# Designing a minibinder against UPF0145 protein FA014_13225

The target was the UPF0145 protein FA014_13225, or possibly one domain of it. The site lay across several strands and neighboring helices, mixing hydrophobic and charged side chains.

Target sequence: MIVVTSNEIPGYRIQAVLGEVMGLTVRSTNIGANFTAGFRSIGGGEIPEYTKIMYESRHEVMRRMTEEAAQRGANAIVAMRFDTDSIGQFSEVCAYGTAVIAEPIPGGEPGATGQSAQIAAQQPGR

The starting design was a 64-residue minibinder with two helices: QSDFFFSDLTSEEAREEYIEAMSDRALAEVVEDPGDMTPSEREEAYKLIYELVKRQVERRFAAQ

Computed backbone of the complex, before any changes:
């Protein structure tokens, strides 16, 4: 699945817009352990347990978003954004974007790249 | 039932069902061990999680 933050994919044409897709999670900084209140001293300003939760949240929302897109028949997502919010110990993370069907632009056409032309030449049943 | 497609949320009822479903799922993911919270703590956690989910859903629809 191609995922971009831009409205366009270089070398591709958007053939269909399938709708907005979203992945959302909520995590707690207190999951299974209390590492609240007291500041833990860490060289470089990183708390490993918190960093792991945030990385896992970003990967999970991407997975949920792309799963919804794939179920609709999309091969790409454009205008992808992350968003986050928090209340108390709970952190909400979201990924959203526009699910589309994008096709590589064949060689010799405006907007084609070397890579898109090569991929387009390999497409069966064109 | 729990696999709502976001782009299908065209009514207030559909959006509310989505918010509730996502909030239930999020609470279950936060409380992997049921013994970690009392019933009162679980109820308070749900209220906060629901508000987070609702705020995100409303932001997505406000942008349309």
């Amino acid at each position: 699945m191609i995922v971009v933050t831009s409205n366009e994919i270089p070398g591709y044409r958007i053939q269909a817009v399938l709708g907005e897709v979203m992945g959302l999670t909520v995590r707690s900084t207190n999951i299974g352990a209390n590492f609240t209140a007291g500041f833990r001293s860490i060289g470089g300003g990183e708390i490993p347990e918190y960093t792991k939760i945030m990385y896992e949240s970003r990967h999970e929302v991407m997975r949920r978003m792309t799963e919804e897109a794939a179920q609709r028949g999309a091969n790409a997502i454009v205008a992808m954004r992350f968003d986050t919010d928090s209340i108390g110990q709970f952190s909400e993370v979201c990924a959203y974007g526009t699910a589309v069907i994008a096709e590589p632009i064949p060689g010799g056409e405006p907007g084609a790249t070397g890579q898109s032309a090569q991929i387009a030449a390999q497409q069966p049943g064109r | 039932q729990s696999d709502f497609f976001f782009s299908d949320l065209t009514s207030e009822e559909a959006r509310e069902e989505y918010i509730e479903a996502m909030s239930d799922r999020a609470l279950a993911e936060v409380v992997e061990d049921p013994g970690d919270m009392t019933p009162s703590e679980r109820e308070e956690a749900y209220k906060l999680i629901y508000e987070l989910v609702k705020r995100q859903v409303e932001r997505r629809f406000a942008a349309q």

All structures and outcomes here were computed predictions, and none was tested experimentally. Each candidate made one or more swaps in the current lead, the best binder up to that point.

## 1. F5L

Binder F5, in the N-terminal loop, rested against target E68, Q71 and R72. Swapping it for leucine was predicted to be harmless, and the starting design remained the current lead. L5 still reached E68 and R72, suggesting that the ring was dispensable.

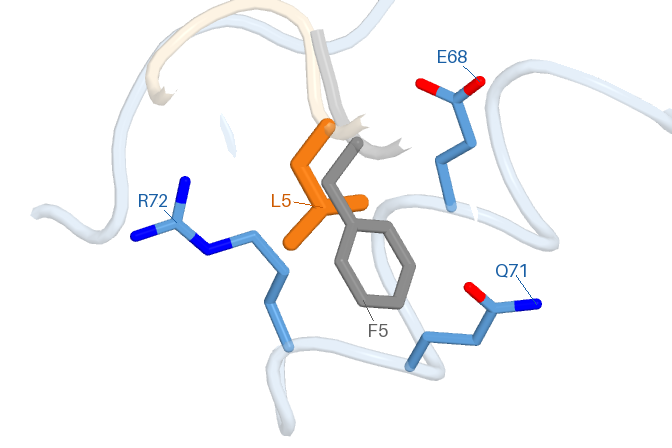
F5L with target E68, Q71 and R72, showing the old side chain in gray, the new in orange and the target's residues in blue. The close-ups each come from a single predicted structure, whose polar contacts are dashed; the text goes by what most predictions agree on, which may be fewer bonds.

## 2. F6Y, E51N, Q56F, R60H

Loop residue F6 touched target E20, M22 and E68. In helix 2, E51 met target I87, Q56 hydrogen-bonded to target D83 and E92, and R60 paired with D83 while touching target M22 and Y96.

The candidate ranked far worse. Y6 had no stable contact, N51 only grazed I87, and H60 bonded to E20 instead of D83. F56 made no hydrogen bonds. Depriving the target's acids of partners was a likely cost, though no swap was isolated.

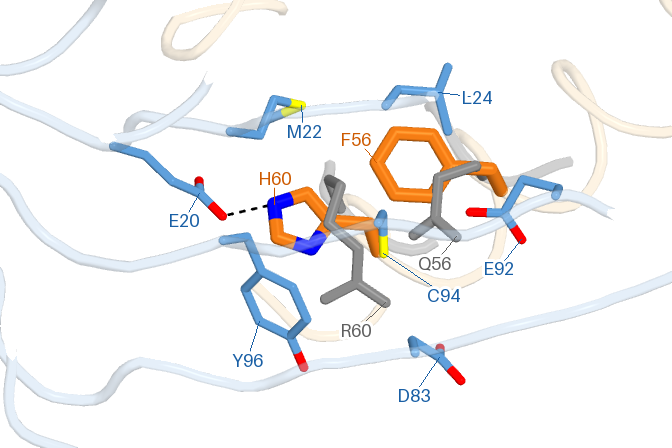
Q56F and R60H with target E20, M22, D83, E92 and Y96.

## 3. P34N

P34, in binder helix 1, had no lasting contact with the target. Predicted affinity increased with asparagine, and this candidate became the current lead. N34 brushed target S28 and N30, while binder D33 gained a salt bridge to target R27. Removing the rigid proline may have let this stretch of helix settle against the target.

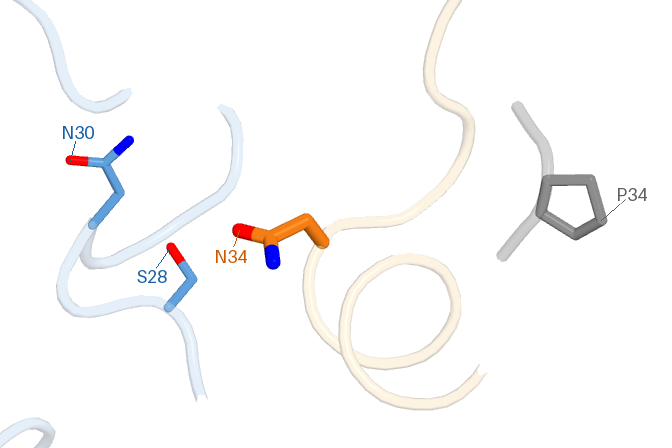
P34N near target S28 and N30, with the old binder overlaid on the new pose.

## 4. I49Q, L52V

In helix 2, I49 lay against target V26 and F90, and L52 against target D85, S86, I87, F90 and E92. Together the swaps were predicted to be very harmful. Q49 kept only F90, whereas V52 traded F90 for V26, and binder D33 lost its salt bridge. A polar amide probably suited this hydrophobic patch poorly, and valine is both shorter than leucine and less favorable in helices.

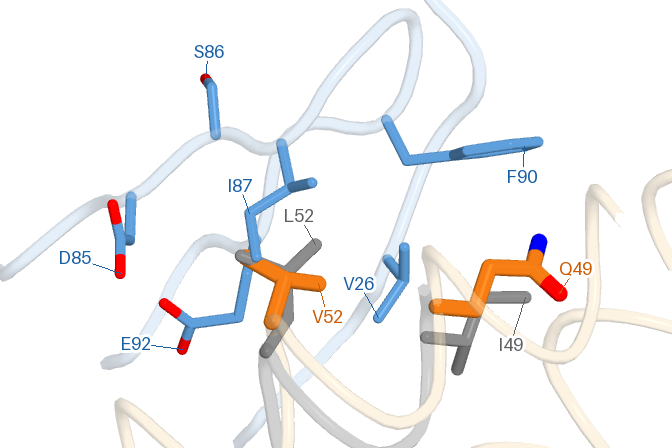
L52V and I49Q with target V26, I87 and F90.

## 5. A21Y, E29D, L48I, Q56R

In helix 1, A21 had no steady partner and E29 paired with target R64. In helix 2, L48 touched target I87 and F90, while Q56 lay on target L24 and C94 and hydrogen-bonded to E92.

This candidate ranked better, and all four swaps were carried forward. R56 formed salt bridges with target D83 and E92. D29 kept R64 and added a hydrogen bond to target T25, I48 kept the same partners, and Y21 found none. A positive charge beside the target's acids was a plausible benefit, but its share could not be separated.

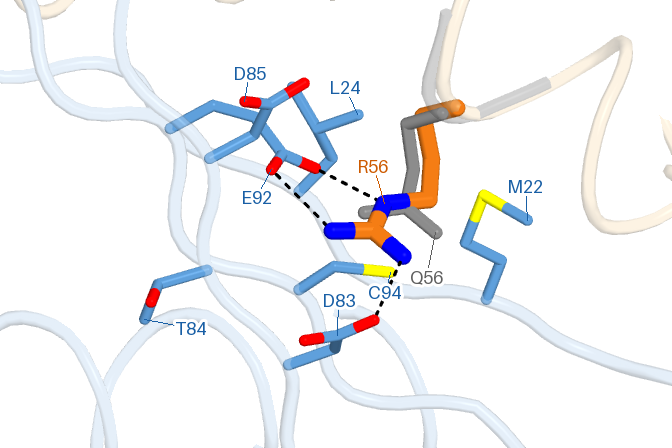
Q56R with target M22, L24, D83, E92 and C94.

## 6. A45K

A45, in helix 2, sat against target F90. With lysine there, predicted affinity decreased. K45 still touched F90, but binder R59 lost its salt bridge to target D83. A long, charged side chain may have been a poorer neighbor for the ring than a methyl group.

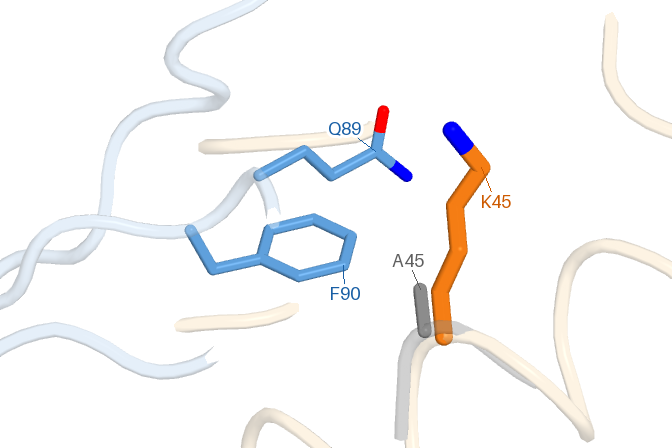
A45K beside target Q89 and F90.

## 7. F5L

In the current lead, loop residue F5 still touched target E68, Q71 and R72. Leucine left the ranking about the same and was not kept. This time L5 had no stable contact, while binder Y18 gained a hydrogen bond to E68. Either position 5 contributed little or the new bond compensated.

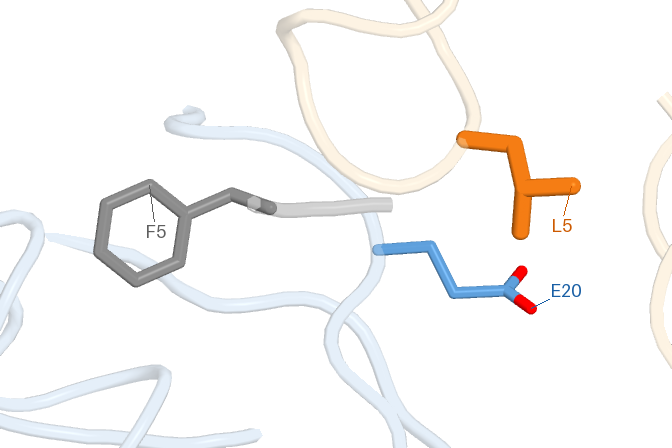
F5L and target E20, with the old binder overlaid on the new pose.

## 8. E51M, R60F

Along helix 2, E51 touched target I87, and R60 formed a salt bridge with target E20 while lying across target M22 and Y96. The pair of swaps ranked worse. M51 retained I87, but F60 kept only Y96, and binder Q64 also lost its hydrogen bond to E20. Stripping that acid of polar partners seemed the likelier cause.

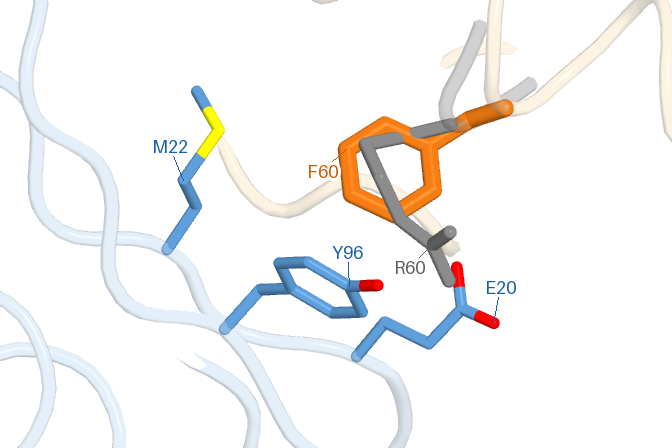
R60F with target E20, M22 and Y96.

## 9. F4W, A45S

Loop residue F4 grazed target E68, and A45 in helix 2 met target F90. The swaps were predicted to be harmless, and the current lead stood. W4 made only glancing contacts and S45 stayed on F90. Serine was presumably small enough to stand in for alanine.

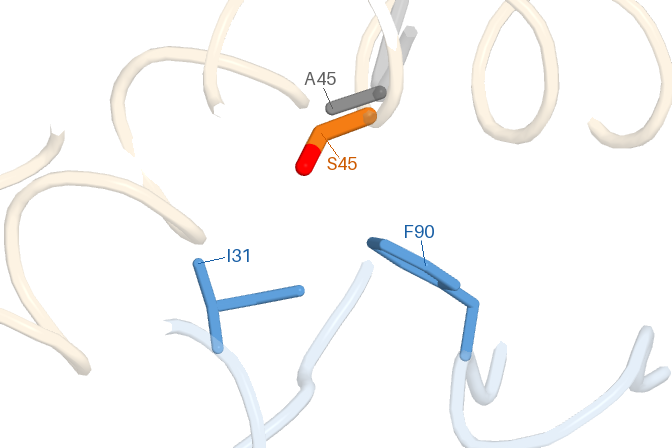
A45S with target I31 and F90.

## 10. A26G, A45L, I48F, R55Y

A26 in helix 1 touched target V26. In helix 2, A45 and I48 met target F90, I48 and R55 met target I87, and R55 paired with target D85.

Predicted affinity decreased sharply. G26 scarcely reached V26, and although L45 and F48 stayed on F90, neither F48 nor Y55 held I87. Y55 touched D85 without a salt bridge. Poorer packing, the lost charge pair and glycine's tendency to loosen helices could all have contributed.

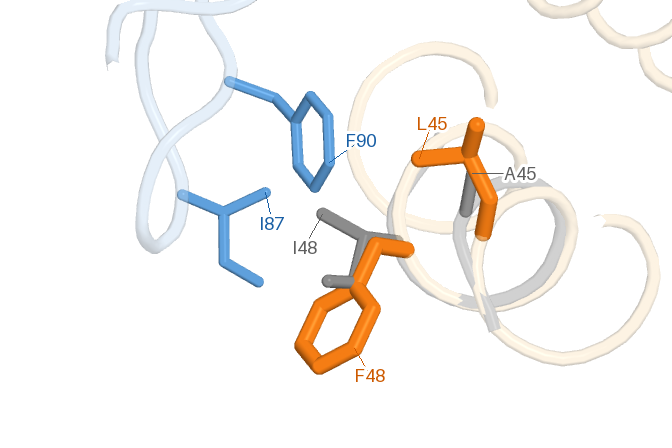
I48F and A45L with target I87 and F90.

## 11. S7D, A26V

Loop residue S7 touched target G19 and hydrogen-bonded to target R72, while A26 in helix 1 rested on target V26. This combination was predicted to be harmful. D7 kept G19 but lost the bond to R72, despite their opposite charges. The new valine still met target V26, but binder V30 no longer did, and binder D29 lost its bond to target T25. The extra bulk may have displaced helix 1.

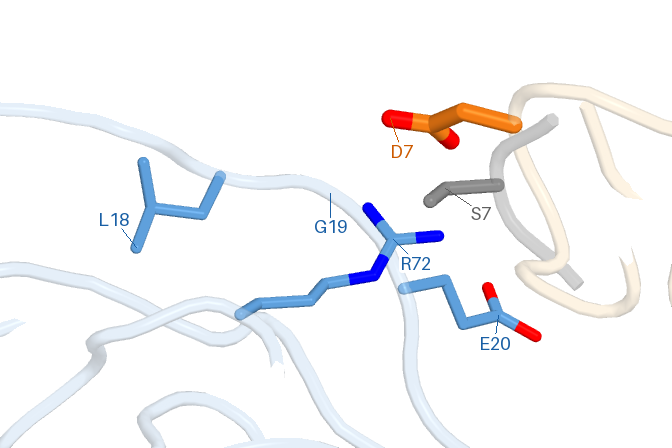
S7D with target L18, G19, E20 and R72.

## 12. D29Q, R55F

D29 in helix 1 bonded to target T25 and R64, and R55 in helix 2 paired with target D85 and touched I87. The candidate ranked worse than the current lead. Q29 lay against target R27 instead, and F55 only skimmed D85. Each swap removed a salt bridge, so either might have been responsible.

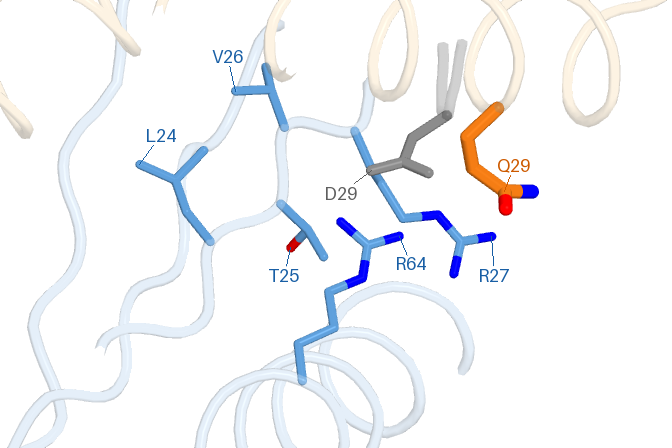
D29Q with target T25, R27 and R64.

## 13. M22Q, A45G

The binder's M22, in helix 1, lightly touched target L24, and A45 leaned on target F90. Predicted affinity decreased. Q22 remained just within reach of L24, while G45 nearly lost F90. Glycine may have cost both packing and helix stability, although an effect of Q22 could not be excluded.

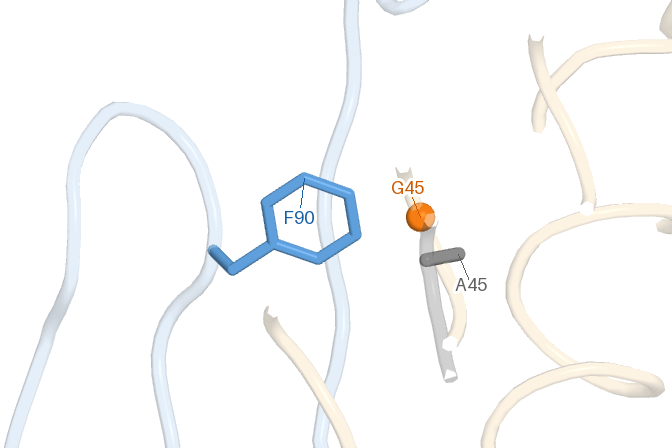
A45G beside target F90.

## 14. D33H, R56K

D33 in helix 1 formed a salt bridge with target R27, as R56 in helix 2 did with target D83 and E92. The ranking barely moved, and neither swap was adopted. H33 hydrogen-bonded to R27, and K56 preserved the bridges to both acids. Lysine apparently supplied the charge about as well as arginine.

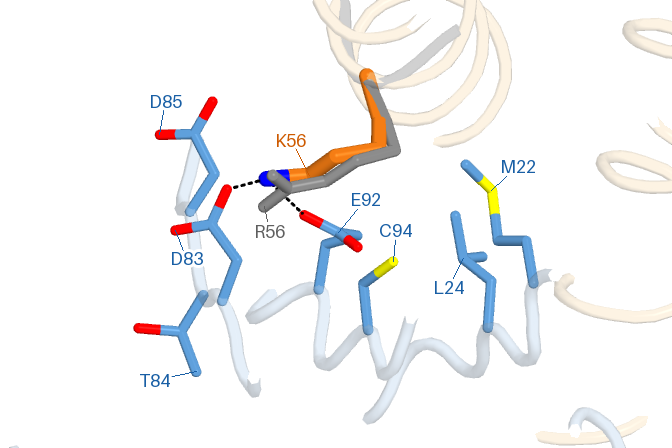
R56K with target M22, L24, D83, E92 and C94.

## 15. F5M, E51H, R56K, Q64K

Loop residue F5 touched target E68, Q71 and R72. In helix 2, E51 met target I87 and R56 paired with target D83 and E92, while the terminal Q64 hydrogen-bonded to target E20.

The set was predicted to be harmful. H51 kept I87 and K56 kept its salt bridges, but M5 and K64 had no steady partners. Binder S7 and R59 also lost their bonds to target R72 and D83, respectively. Because K56 had been tolerated in candidate 14, the other swaps were likelier causes.

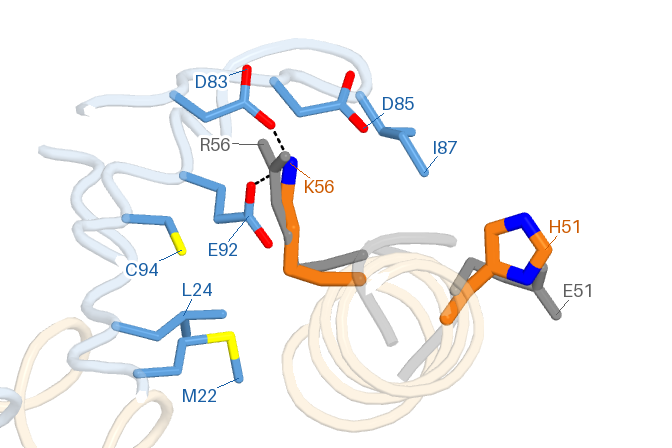
R56K and E51H with target D83, D85, I87 and E92.

## 16. F6L

F6, in the N-terminal loop, lay over target E20 and M22. Predicted affinity was essentially unchanged with leucine, so the current lead stayed. L6 kept only E20, while binder Y18 came into contact with target M22, perhaps making up for the missing ring.

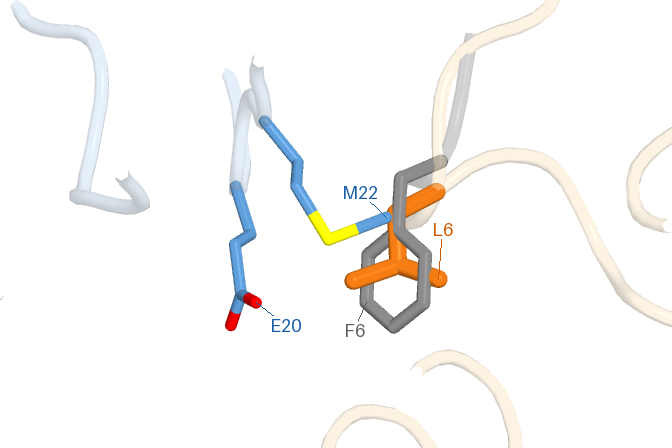
F6L with target E20 and M22.

## 17. F6W, D8S, I48F, L52F

In the loop, F6 touched target E20 and M22, and D8 paired with target R72. In helix 2, I48 and L52 shared target I87 and F90, with L52 also reaching D85, S86 and E92.

This candidate ranked much worse. W6 lost M22, and both S8 and its neighbor S7 lost R72. F48 and F52 kept their partners, and F52 even added target V26, so those contacts did not explain the drop. A loosened loop or crowding by the larger rings might have done so.

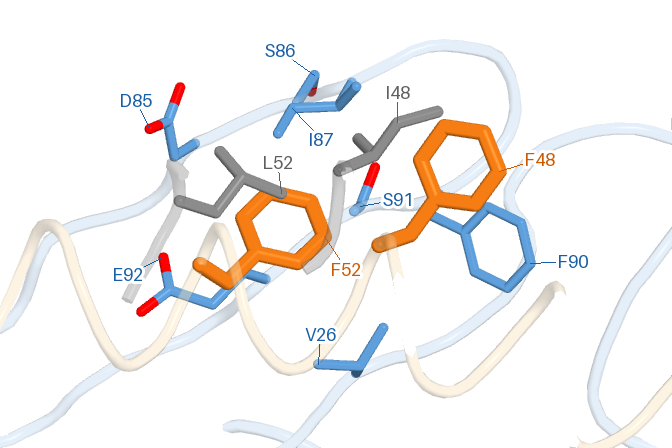
L52F and I48F with target V26, D85, I87, F90 and E92.

## 18. D3P, D33Q

Loop residue D3 had no stable contact, and D33 in helix 1 formed a salt bridge with target R27. The swaps were predicted to be helpful, and both entered the current lead. Q33 lay along target R27 and S28 and hydrogen-bonded to the S28 backbone. P3 had no partner itself, but binder Q1 and S2 now engaged target Q71. The gain could have come from glutamine's ability to donate a hydrogen bond, from proline ordering the loop, or from both.

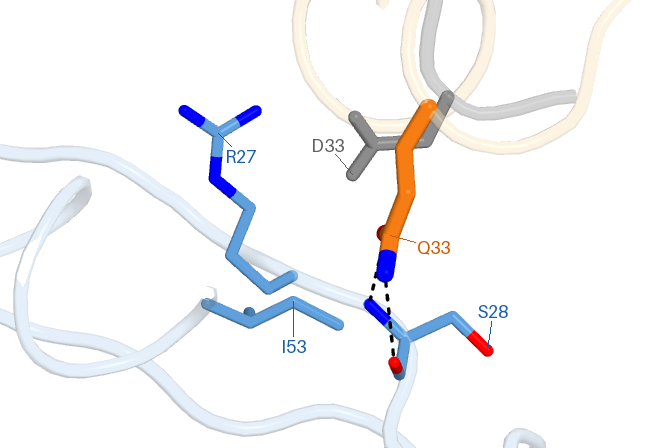
D33Q with target R27, S28 and I53.

## 19. S7A, M22Q

Loop residue S7 hydrogen-bonded to target R72, and binder M22 in helix 1 grazed target L24. The candidate ranked worse and was dropped. A7 had no steady contact, and binder Q1 and S2 let go of target Q71. Q22 only brushed target M22, L24 and E68. Losing the serine hydroxyl may have unsettled the loop, though M22Q had also been part of an earlier decline.

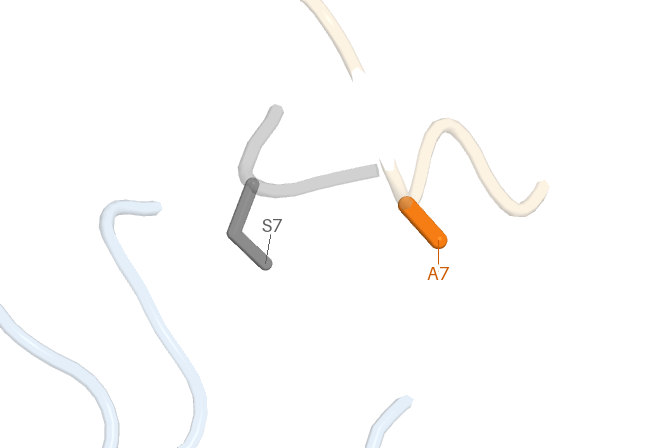
S7A, with the old binder overlaid on the new pose and no target residue near enough to draw.

## The final design

Candidate 18 was the best overall, carrying D3P, A21Y, E29D, D33Q, P34N, L48I and Q56R. It ranked far better than the starting design, and its interface was predicted with confidence.

Final sequence: QSPFFFSDLTSEEAREEYIEYMSDRALADVVEQNGDMTPSEREEAYKIIYELVKRRVERRFAAQ

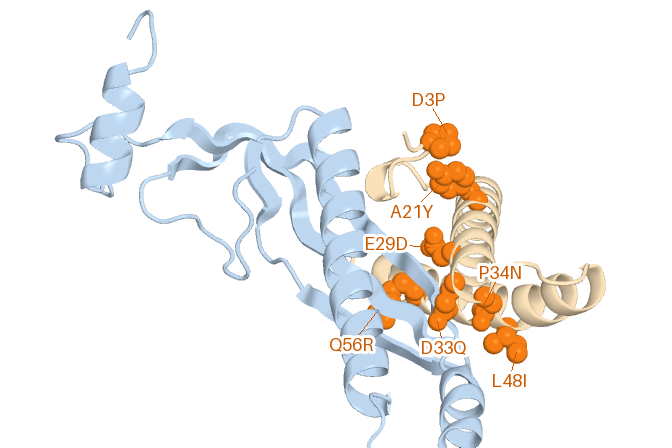
The final complex, with the target in pale blue, the binder in pale orange and side chains changed from the start as orange spheres.

## What the target wanted from a binder

The predictions favored aliphatic side chains against target V26, I87 and F90, supplied by binder A26, V30, I48, I49 and L52, with a small alanine or serine at 45. Beside that patch, they favored positive charge at binder positions 55, 56, 59 and 60, facing target D83, D85, E92 and E20. Either arginine or lysine appeared to serve at 56.

At the edges, the favored design had polar links from binder D29 to target T25 and R64, from Q33 to the target S28 backbone, and from S7 and D8 to target R72. Asparagine was preferred over proline at binder position 34, while F5 and F6 each tolerated leucine.

The predictions argued directly against lysine at binder position 45. Other warnings came from combined swaps and were less certain: glycine at 26 or 45, glutamine at 22 or 49, valine at 26 or 52, aromatic rings at 48, 52, 55, 56 or 60, and swaps that broke the polar links at 7, 8 or 29.